The target is a DUF2584 domain-containing protein from Fictibacillus, and the sequence shown may be a single domain of it.

Target sequence: MNMPFTMHTCILTNGSEKRIEGNTFKLEIEGYHLYVLNNLQTVQKTEKSQPAGKAKVTEITWRENKTQITYELVDLHNVN

Starting nanobody (VHH): QVQLVESGGGLVQAGGSLRLSCAASGSDFTILAKGWYRQAPGKERELVAAILANGNINYADSVKGRFTISRDNAKNTVYLQMNSLKPEDTAVYYCNFLLLTYDSSDAKLQDYWGKGTPVTVSS

Folding the sequences together gives this model.
Amino acid sequence: MNMPFTMHTCILTNGSEKRIEGNTFKLEIEGYHLYVLNNLQTVQKTEKSQPAGKAKVTEITWRENKTQITYELVDLHNVN
Amino acid sequence: QVQLVESGGGLVQAGGSLRLSCAASGSDFTILAKGWYRQAPGKERELVAAILANGNINYADSVKGRFTISRDNAKNTVYLQMNSLKPEDTAVYYCNFLLLTYDSSDAKLQDYWGKGTPVTVSS
């Protein structure tokens, strides 16, 4: 199992996120990734994009060299 | 089940130092990351420092050069050496372990949190 080199403190979506229900989204990324879990972090489309908001990653699953995260989007008023 | 026990908090004057410890107890588990978060009154909880299983370390910008995270893998323990403390460092400090667990064929990441240890830095 290839171990991650970093723990992400920002969710980069690249437009690939899928809304599941309400403010709950899923995102699938190639490879194994770590995110801060159950703590607020920024979400944005790309590294150079303005933040779209803040979210909490509530679930991270590793399978077949892919990472699936579930995150809950929080009100955009809480930037920073 | 994993339990986290924090120690080392307290009251200290500005410019002083504290060392926090957090030990994990429980069954066999794979630890992917260990770290410290803090929450000041009226503020969101924030990452202070984390150390990954591969040894890579992340610090919040506000603590770089003043705080040092370290670990003792034989004891499943993480430490935070806090030097040059400022009143702005006043918060409840939480240790956090990120573990790998299995559910069927999937590996799921699970977070565990300590109860928190208060740190007060007086001016």
């Amino acid at each position: 199992m290839n171990m991650p080199f970093t723990m992400h403190t920002c969710i980069l979506t690249n437009g690939s996120e899928k809304r599941i229900e309400g403010n709950t989204f899923k995102l699938e990324i190639e490879g194994y990734h770590l995110y801060v879990l159950n703590n607020l972090q920024t979400v944005q489309k790309t590294e150079k994009s303005q933040p779209a908001g803040k979210a909490k990653v509530t679930e991270i699953t590793w399978r077949e060299n892919k990472t699936q995260i579930t995150y809950e989007l929080v009100d955009l008023h809480n930037v920073n | 089940q994993v339990q986290l026990v924090e120690s080392g908090g307290g009251l200290v004057q500005a410019g002083g130092s504290l060392r926090l410890s957090c030990a994990a107890s429980g069954s066999d588990f794979t630890i992917l990351a260990k770290g410290w978060y803090r929450q000041a009154p009226g503020k969101e909880r924030e990452l202070v420092a984390a150390i990954l299983a591969n040894g890579n370390i992340n610090y919040a910008d506000s603590v770089k050069g003043r705080f040092t995270i370290s670990r003792d893998n034989a004891k499943n323990t993480v430490y935070l050496q806090m030097n040059s403390l400022k009143p702005e460092d006043t918060a409840v400090y939480y240790c956090n372990f990120l573990l790998l667990t299995y559910d069927s064929s999937d590996a799921k990441l699970q977070d565990y949190w300590g109860k928190g240890t208060p740190v007060t830095v007086s001016s």

Both chains are numbered sequentially, without an antibody numbering scheme. The site comprises target strand residues M7, L34, K54 and I60 to R63, and loop residues M1, M3, F5, T9 and Y35 to L40. All structures and binding outcomes here are computed, not measured. Every mutation is in the binder, and each variant is built on and compared with the best design so far.

Variant 1 carries L52I in CDR2, and its predicted affinity is far lower. L52 rests against target T6. Isoleucine keeps that contact and adds target L34, but binder N58 loses its hydrogen bond to the backbone of target M7. Branching closer to the main chain may disturb how CDR2 sits, even though the side chain remains hydrophobic.

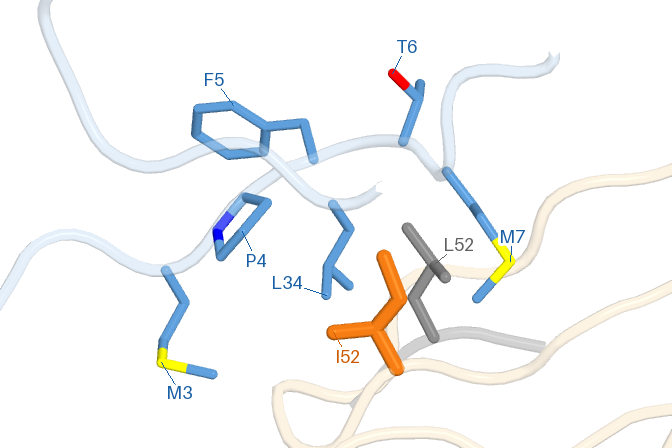
L52I beside target F5, T6, M7 and L34, with the old side chain gray, the new one orange and target residues blue. These views use one predicted model apiece and draw its polar contacts as dashes; the discussion ignores those that don't recur across predictions.

Variant 2 combines K34M in CDR1, N56G in CDR2 and A107D in CDR3, and ranks far worse. Binder K34 has no stable target contact, N56 hydrogen-bonds to the backbone of target F5, and A107 pairs backbone to backbone with target W62. The variant cannot be placed reliably on the target, so its contacts are unknown and no single mutation can be blamed.

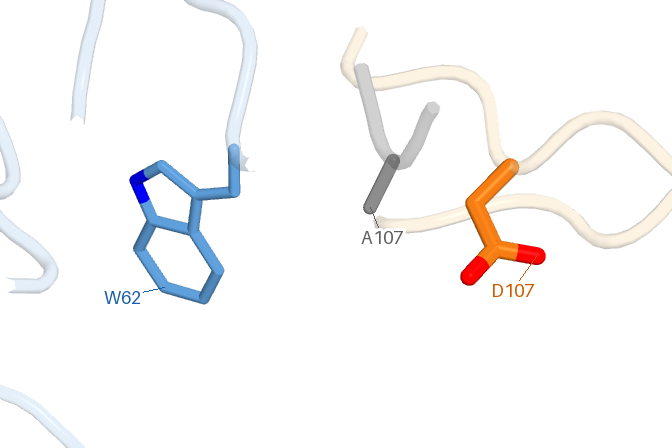
A107D near target W62, with the variant overlaid on the earlier pose.

Variant 3, with D106T and D111L in CDR3, is predicted to weaken binding greatly. D106 lies against target T61 and forms a salt bridge with R63, while D111 contacts target L37 and hydrogen-bonds to N38. Threonine cannot supply the charge, and the leucine side chain cannot hydrogen-bond. Either loss could matter, but the variant's binding mode is unresolved.

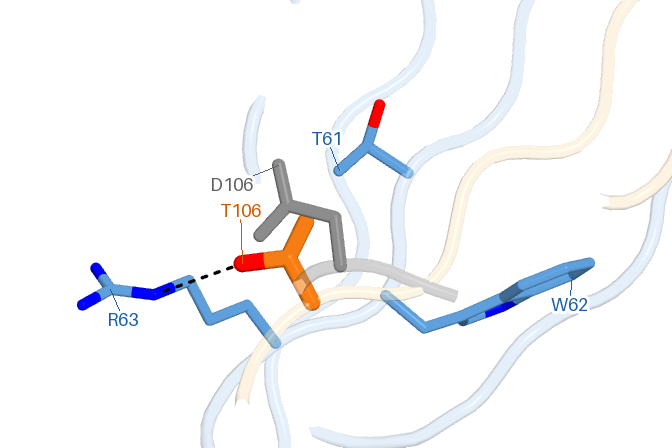
D106T with target T61, W62 and R63.

Variant 4 introduces A33P in CDR1, which is computed to be strongly unfavorable. A33 only grazes target M7, and no dependable complex emerges with proline. Because proline restricts the backbone and lacks an amide hydrogen, the cost may lie in the shape of the binder itself.

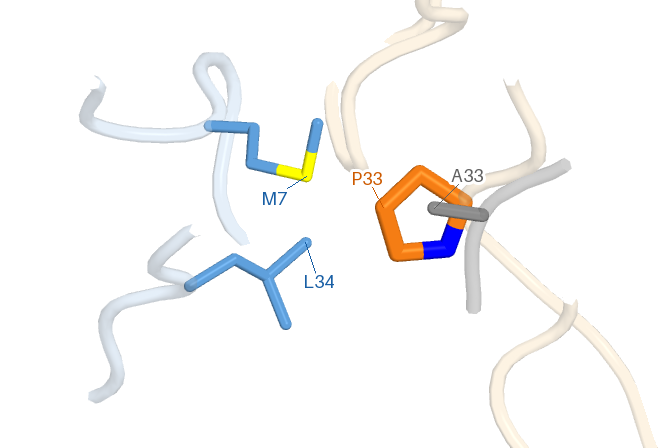
A33P near target M7 and L34, superimposed on the earlier pose.

Variant 5 makes K108Q in CDR3 and ranks far worse. K108 lies along target T61 and forms a salt bridge with E59. Glutamine is shorter and neutral, so lost charge pairing may contribute at this stage. The new pose is too uncertain to show whether that is the cause.

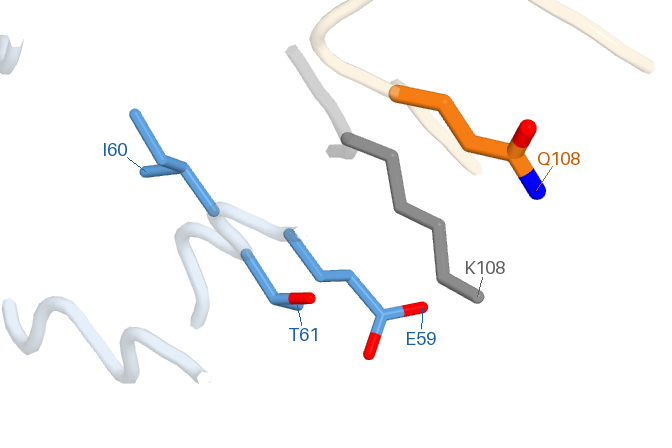
K108Q beside target E59, I60 and T61, overlaid on the earlier pose.

Variant 6 pairs L52R with N54F in CDR2, and predicted affinity is much lower. L52 contacts target T6, and N54 touches target F5 while hydrogen-bonding to the backbone of P4. The mutations add bulk and charge and remove a hydrogen-bonding amide. These may suit the target's N-terminal segment poorly, although no trustworthy placement is obtained.

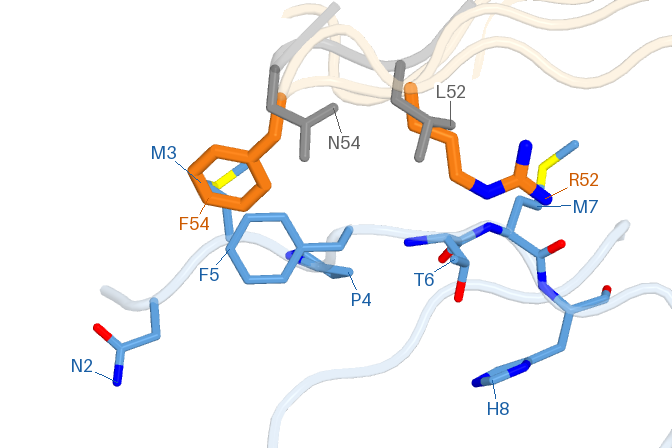
L52R and N54F along target N2 to H8, superimposed on the earlier pose.

Variant 7 contains N54R in CDR2 with L100I and S105T in CDR3, and it ranks worse. R54 loses the contacts of asparagine with target P4 and F5. L100 sits against target M1 and W62, whereas I100 only brushes W62. T105 makes fuller contact with target R63 than serine does.

The pose also shifts. Binder L109 gains target L37 and binder Q110 gains target E59, but binder L32 leaves target M3 and W62, and binder Y37 leaves target N39. The losses seem to outweigh the gains, though the three mutations cannot be separated.

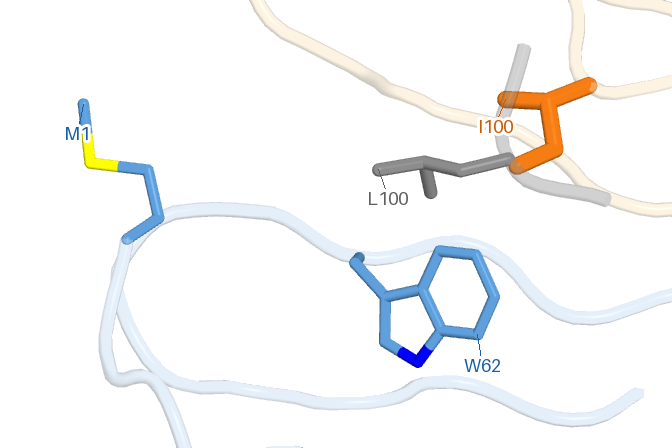
L100I with target M1 and W62.

Variant 8 combines L52G in CDR2 with Y102F and A107P in CDR3, a set computed to be highly unfavorable. Glycine removes the side chain that meets target T6, and Y102 has only a glancing contact with target M1. Proline at 107 cannot donate a backbone hydrogen bond, which could disrupt pairing with target W62. This remains conjecture, as the complex is poorly defined.

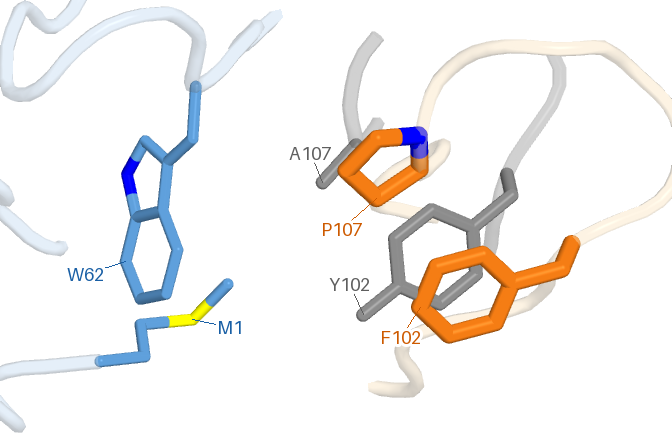
A107P and Y102F near target M1 and W62, overlaid on the earlier pose.

Variant 9, with L52Y in CDR2 and L100Q in CDR3, has far lower predicted affinity. A large ring replaces the leucine at target T6, and a polar amide replaces the leucine at target M1 and W62. Crowding at the first position and poorer hydrophobic contact at the second are both plausible, but the modelled arrangement is too doubtful to tell.

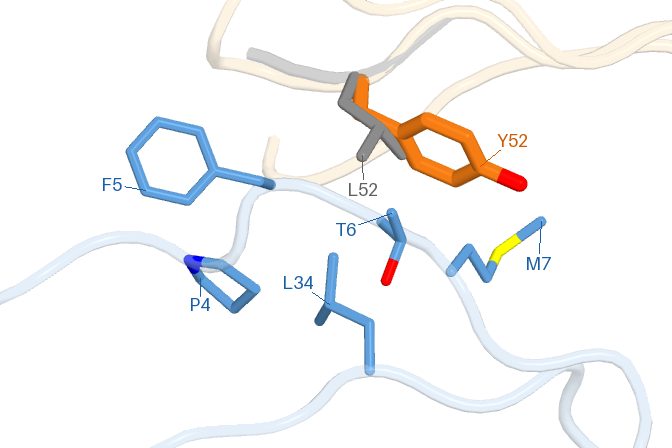
L52Y near target P4 to M7 and L34, superimposed on the earlier pose.

Variant 10 places S105D in CDR3 and is predicted to weaken binding sharply. S105 makes marginal contact with target R63, so an acid might seem complementary, yet the variant finds no convincing pose. The contacts do not explain this. One possibility is repulsion from the neighboring binder D106, which already pairs with that arginine.

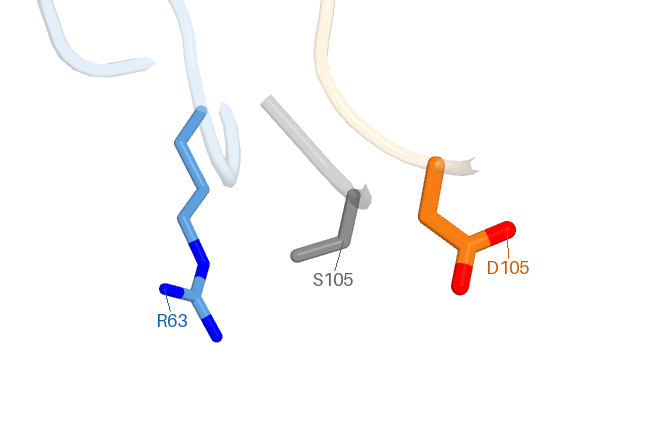
S105D beside target R63, overlaid on the earlier pose.

Variant 11 carries L100G in CDR3 and ranks far worse. The leucine contacts with target M1 and W62 disappear, and binder L109 also loses target L34. Position 100 probably both covers the tryptophan and supports the surrounding loop, neither of which glycine can do without a side chain.

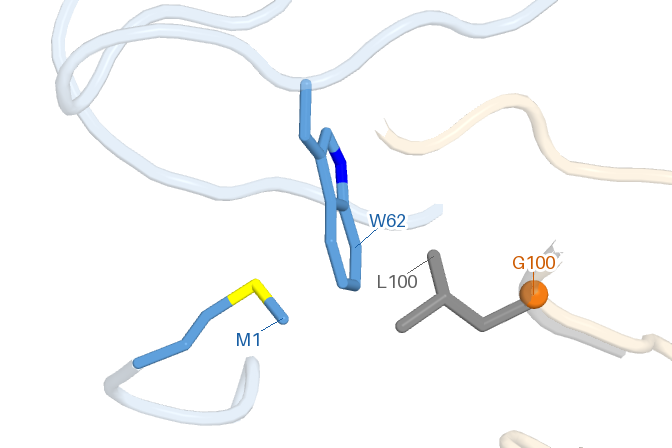
L100G with target M1 and W62.

Variant 12 brings together N54Y in CDR2 with K108M and D111S in CDR3, and is computed to be very unfavorable. The original residues make polar contacts with the backbone of target P4, with E59 and with N38, respectively. The replacements remove two charges and exchange a small amide for a ring. Their individual effects are unknown, and the binder's position is uncertain.

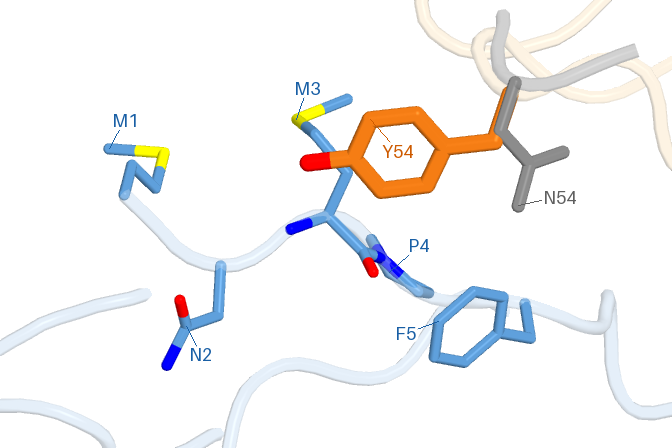
N54Y along target M1 to F5, superimposed on the earlier pose.

Variant 13 combines D28S in CDR1 with L100I and L109I in CDR3, and predicted affinity is higher. Neither residue at 28 contacts the target consistently. I100 keeps target W62 but gives up M1. I109 exchanges target L34 for L37 while retaining I60, W62 and the backbone hydrogen bond to I60. Binder framework residue W113 now reaches target V36 and N39.

The gain may reflect a better hydrophobic fit, but cannot be assigned to one mutation. It comes despite loss of the salt bridge between binder K108 and target E59, so that pairing is dispensable here and may not fully explain variant 5. L100I also occurs in variant 7, so its value may depend on context. All three mutations are carried forward in the new best design so far.

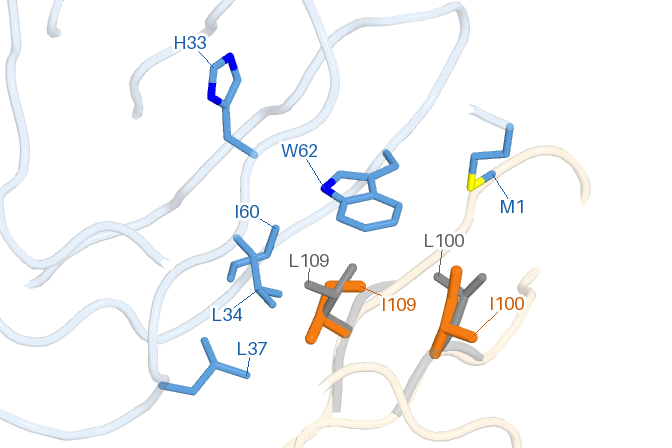
L109I and L100I among target M1, L34, L37, I60 and W62.

Variant 14 adds A53S in CDR2 and L98Q in CDR3, and ranks far worse than variant 13. A53 has no persistent target contact, whereas L98 lies against target L34. A polar amide at that hydrophobic contact is the more likely cause, although the mutations come together and the resulting pose is unreliable.

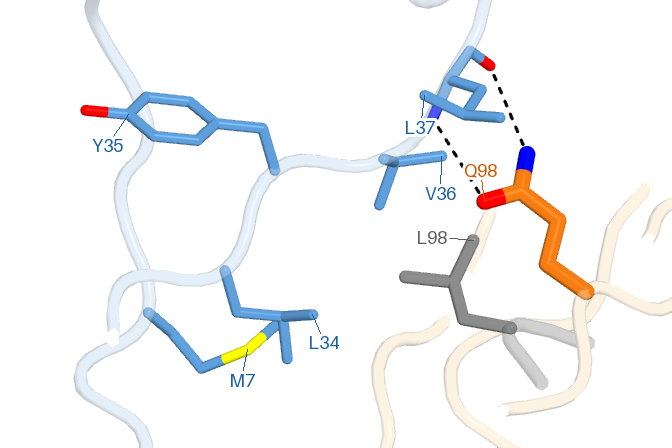
L98Q with target M7 and L34 to L37.

Variant 15 introduces Q110L in CDR3, which is predicted to strengthen binding. Glutamine and leucine both merely skim target L37, but the adjacent binder I109 gains contact with target L34. The benefit may therefore be indirect, with leucine helping CDR3 settle into the hydrophobic patch. Q110L is retained in the best design so far.

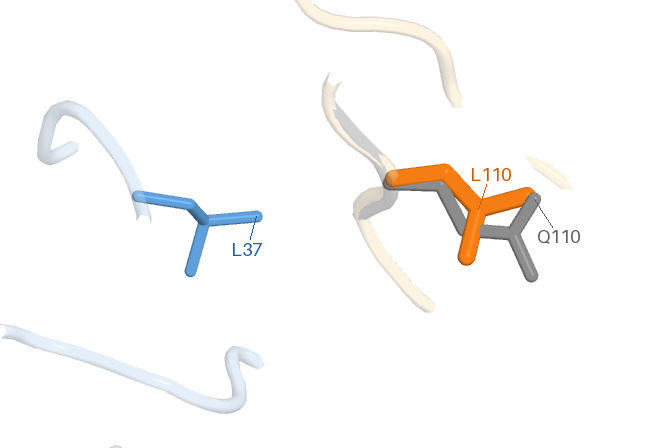
Q110L beside target L37.

Variant 16 pairs A53S in CDR2 with A107G in CDR3 and ranks better than variant 15. S53 lightly touches target F5, G107 preserves the backbone hydrogen bond to target W62, and binder T30 gains contact with target M1. Glycine may ease the backbone pairing, though neither mutation is tested alone. Serine is evidently tolerated at 53 here, which points further to L98Q as the problem in variant 14. Both mutations are kept.

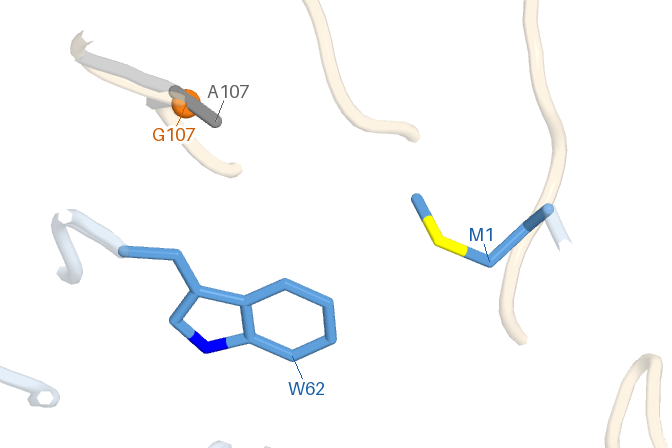
A107G with target M1 and W62.

Variant 16 is the best design overall. It carries D28S, A53S, L100I, A107G, L109I and Q110L, ranks far better than the starting nanobody, and has a confidently predicted interface.

Final sequence: QVQLVESGGGLVQAGGSLRLSCAASGSSFTILAKGWYRQAPGKERELVAAILSNGNINYADSVKGRFTISRDNAKNTVYLQMNSLKPEDTAVYYCNFLLITYDSSDGKILDYWGKGTPVTVSS

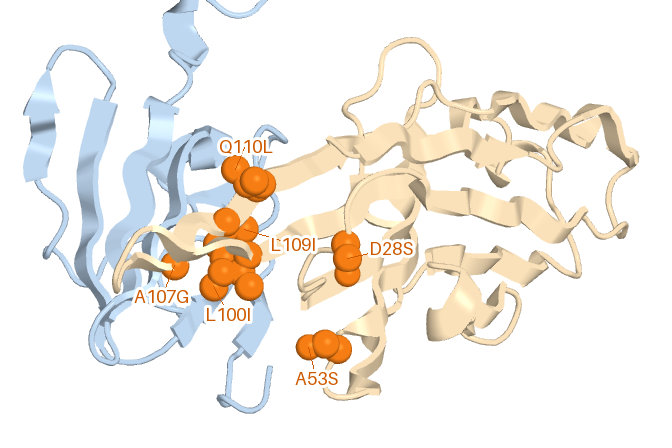
The final complex, with the target pale blue, the binder pale orange and side chains that differ from the start as orange spheres.

For this target, the predictions favor a CDR3 that pairs its backbone with the strand at target I60 and W62, through binder positions 109 and 107, and covers the neighboring hydrophobic patch with aliphatic side chains. Binder I109 spans target L34, L37, I60 and W62, supported by L32 and L98 on target L34 and by L32 and I100 on W62. A small residue suits position 107, and leucine is preferred to glutamine at 110. In CDR2, the favored residue at 52 is leucine, which finally rests on target F5 and M7.

Polar contacts surround this core. Binder D106 pairs with target R63, S105 hydrogen-bonds to the same arginine, and D111 hydrogen-bonds to target N38. The framework also contributes: binder R45 hydrogen-bonds to target N38 and N39, E44 meets target L40 and K54, and Y37 and W113 cover target V36.

The predictions disfavor isoleucine at 52, proline at 33, glycine at 100, aspartate at 105 and glutamine at 108, each tested alone. Evidence from combined mutations is less certain, but argues against polar residues at 98 or 100, bulky residues at 52 or 54, proline or aspartate at 107, and removal of the acids at 106 and 111.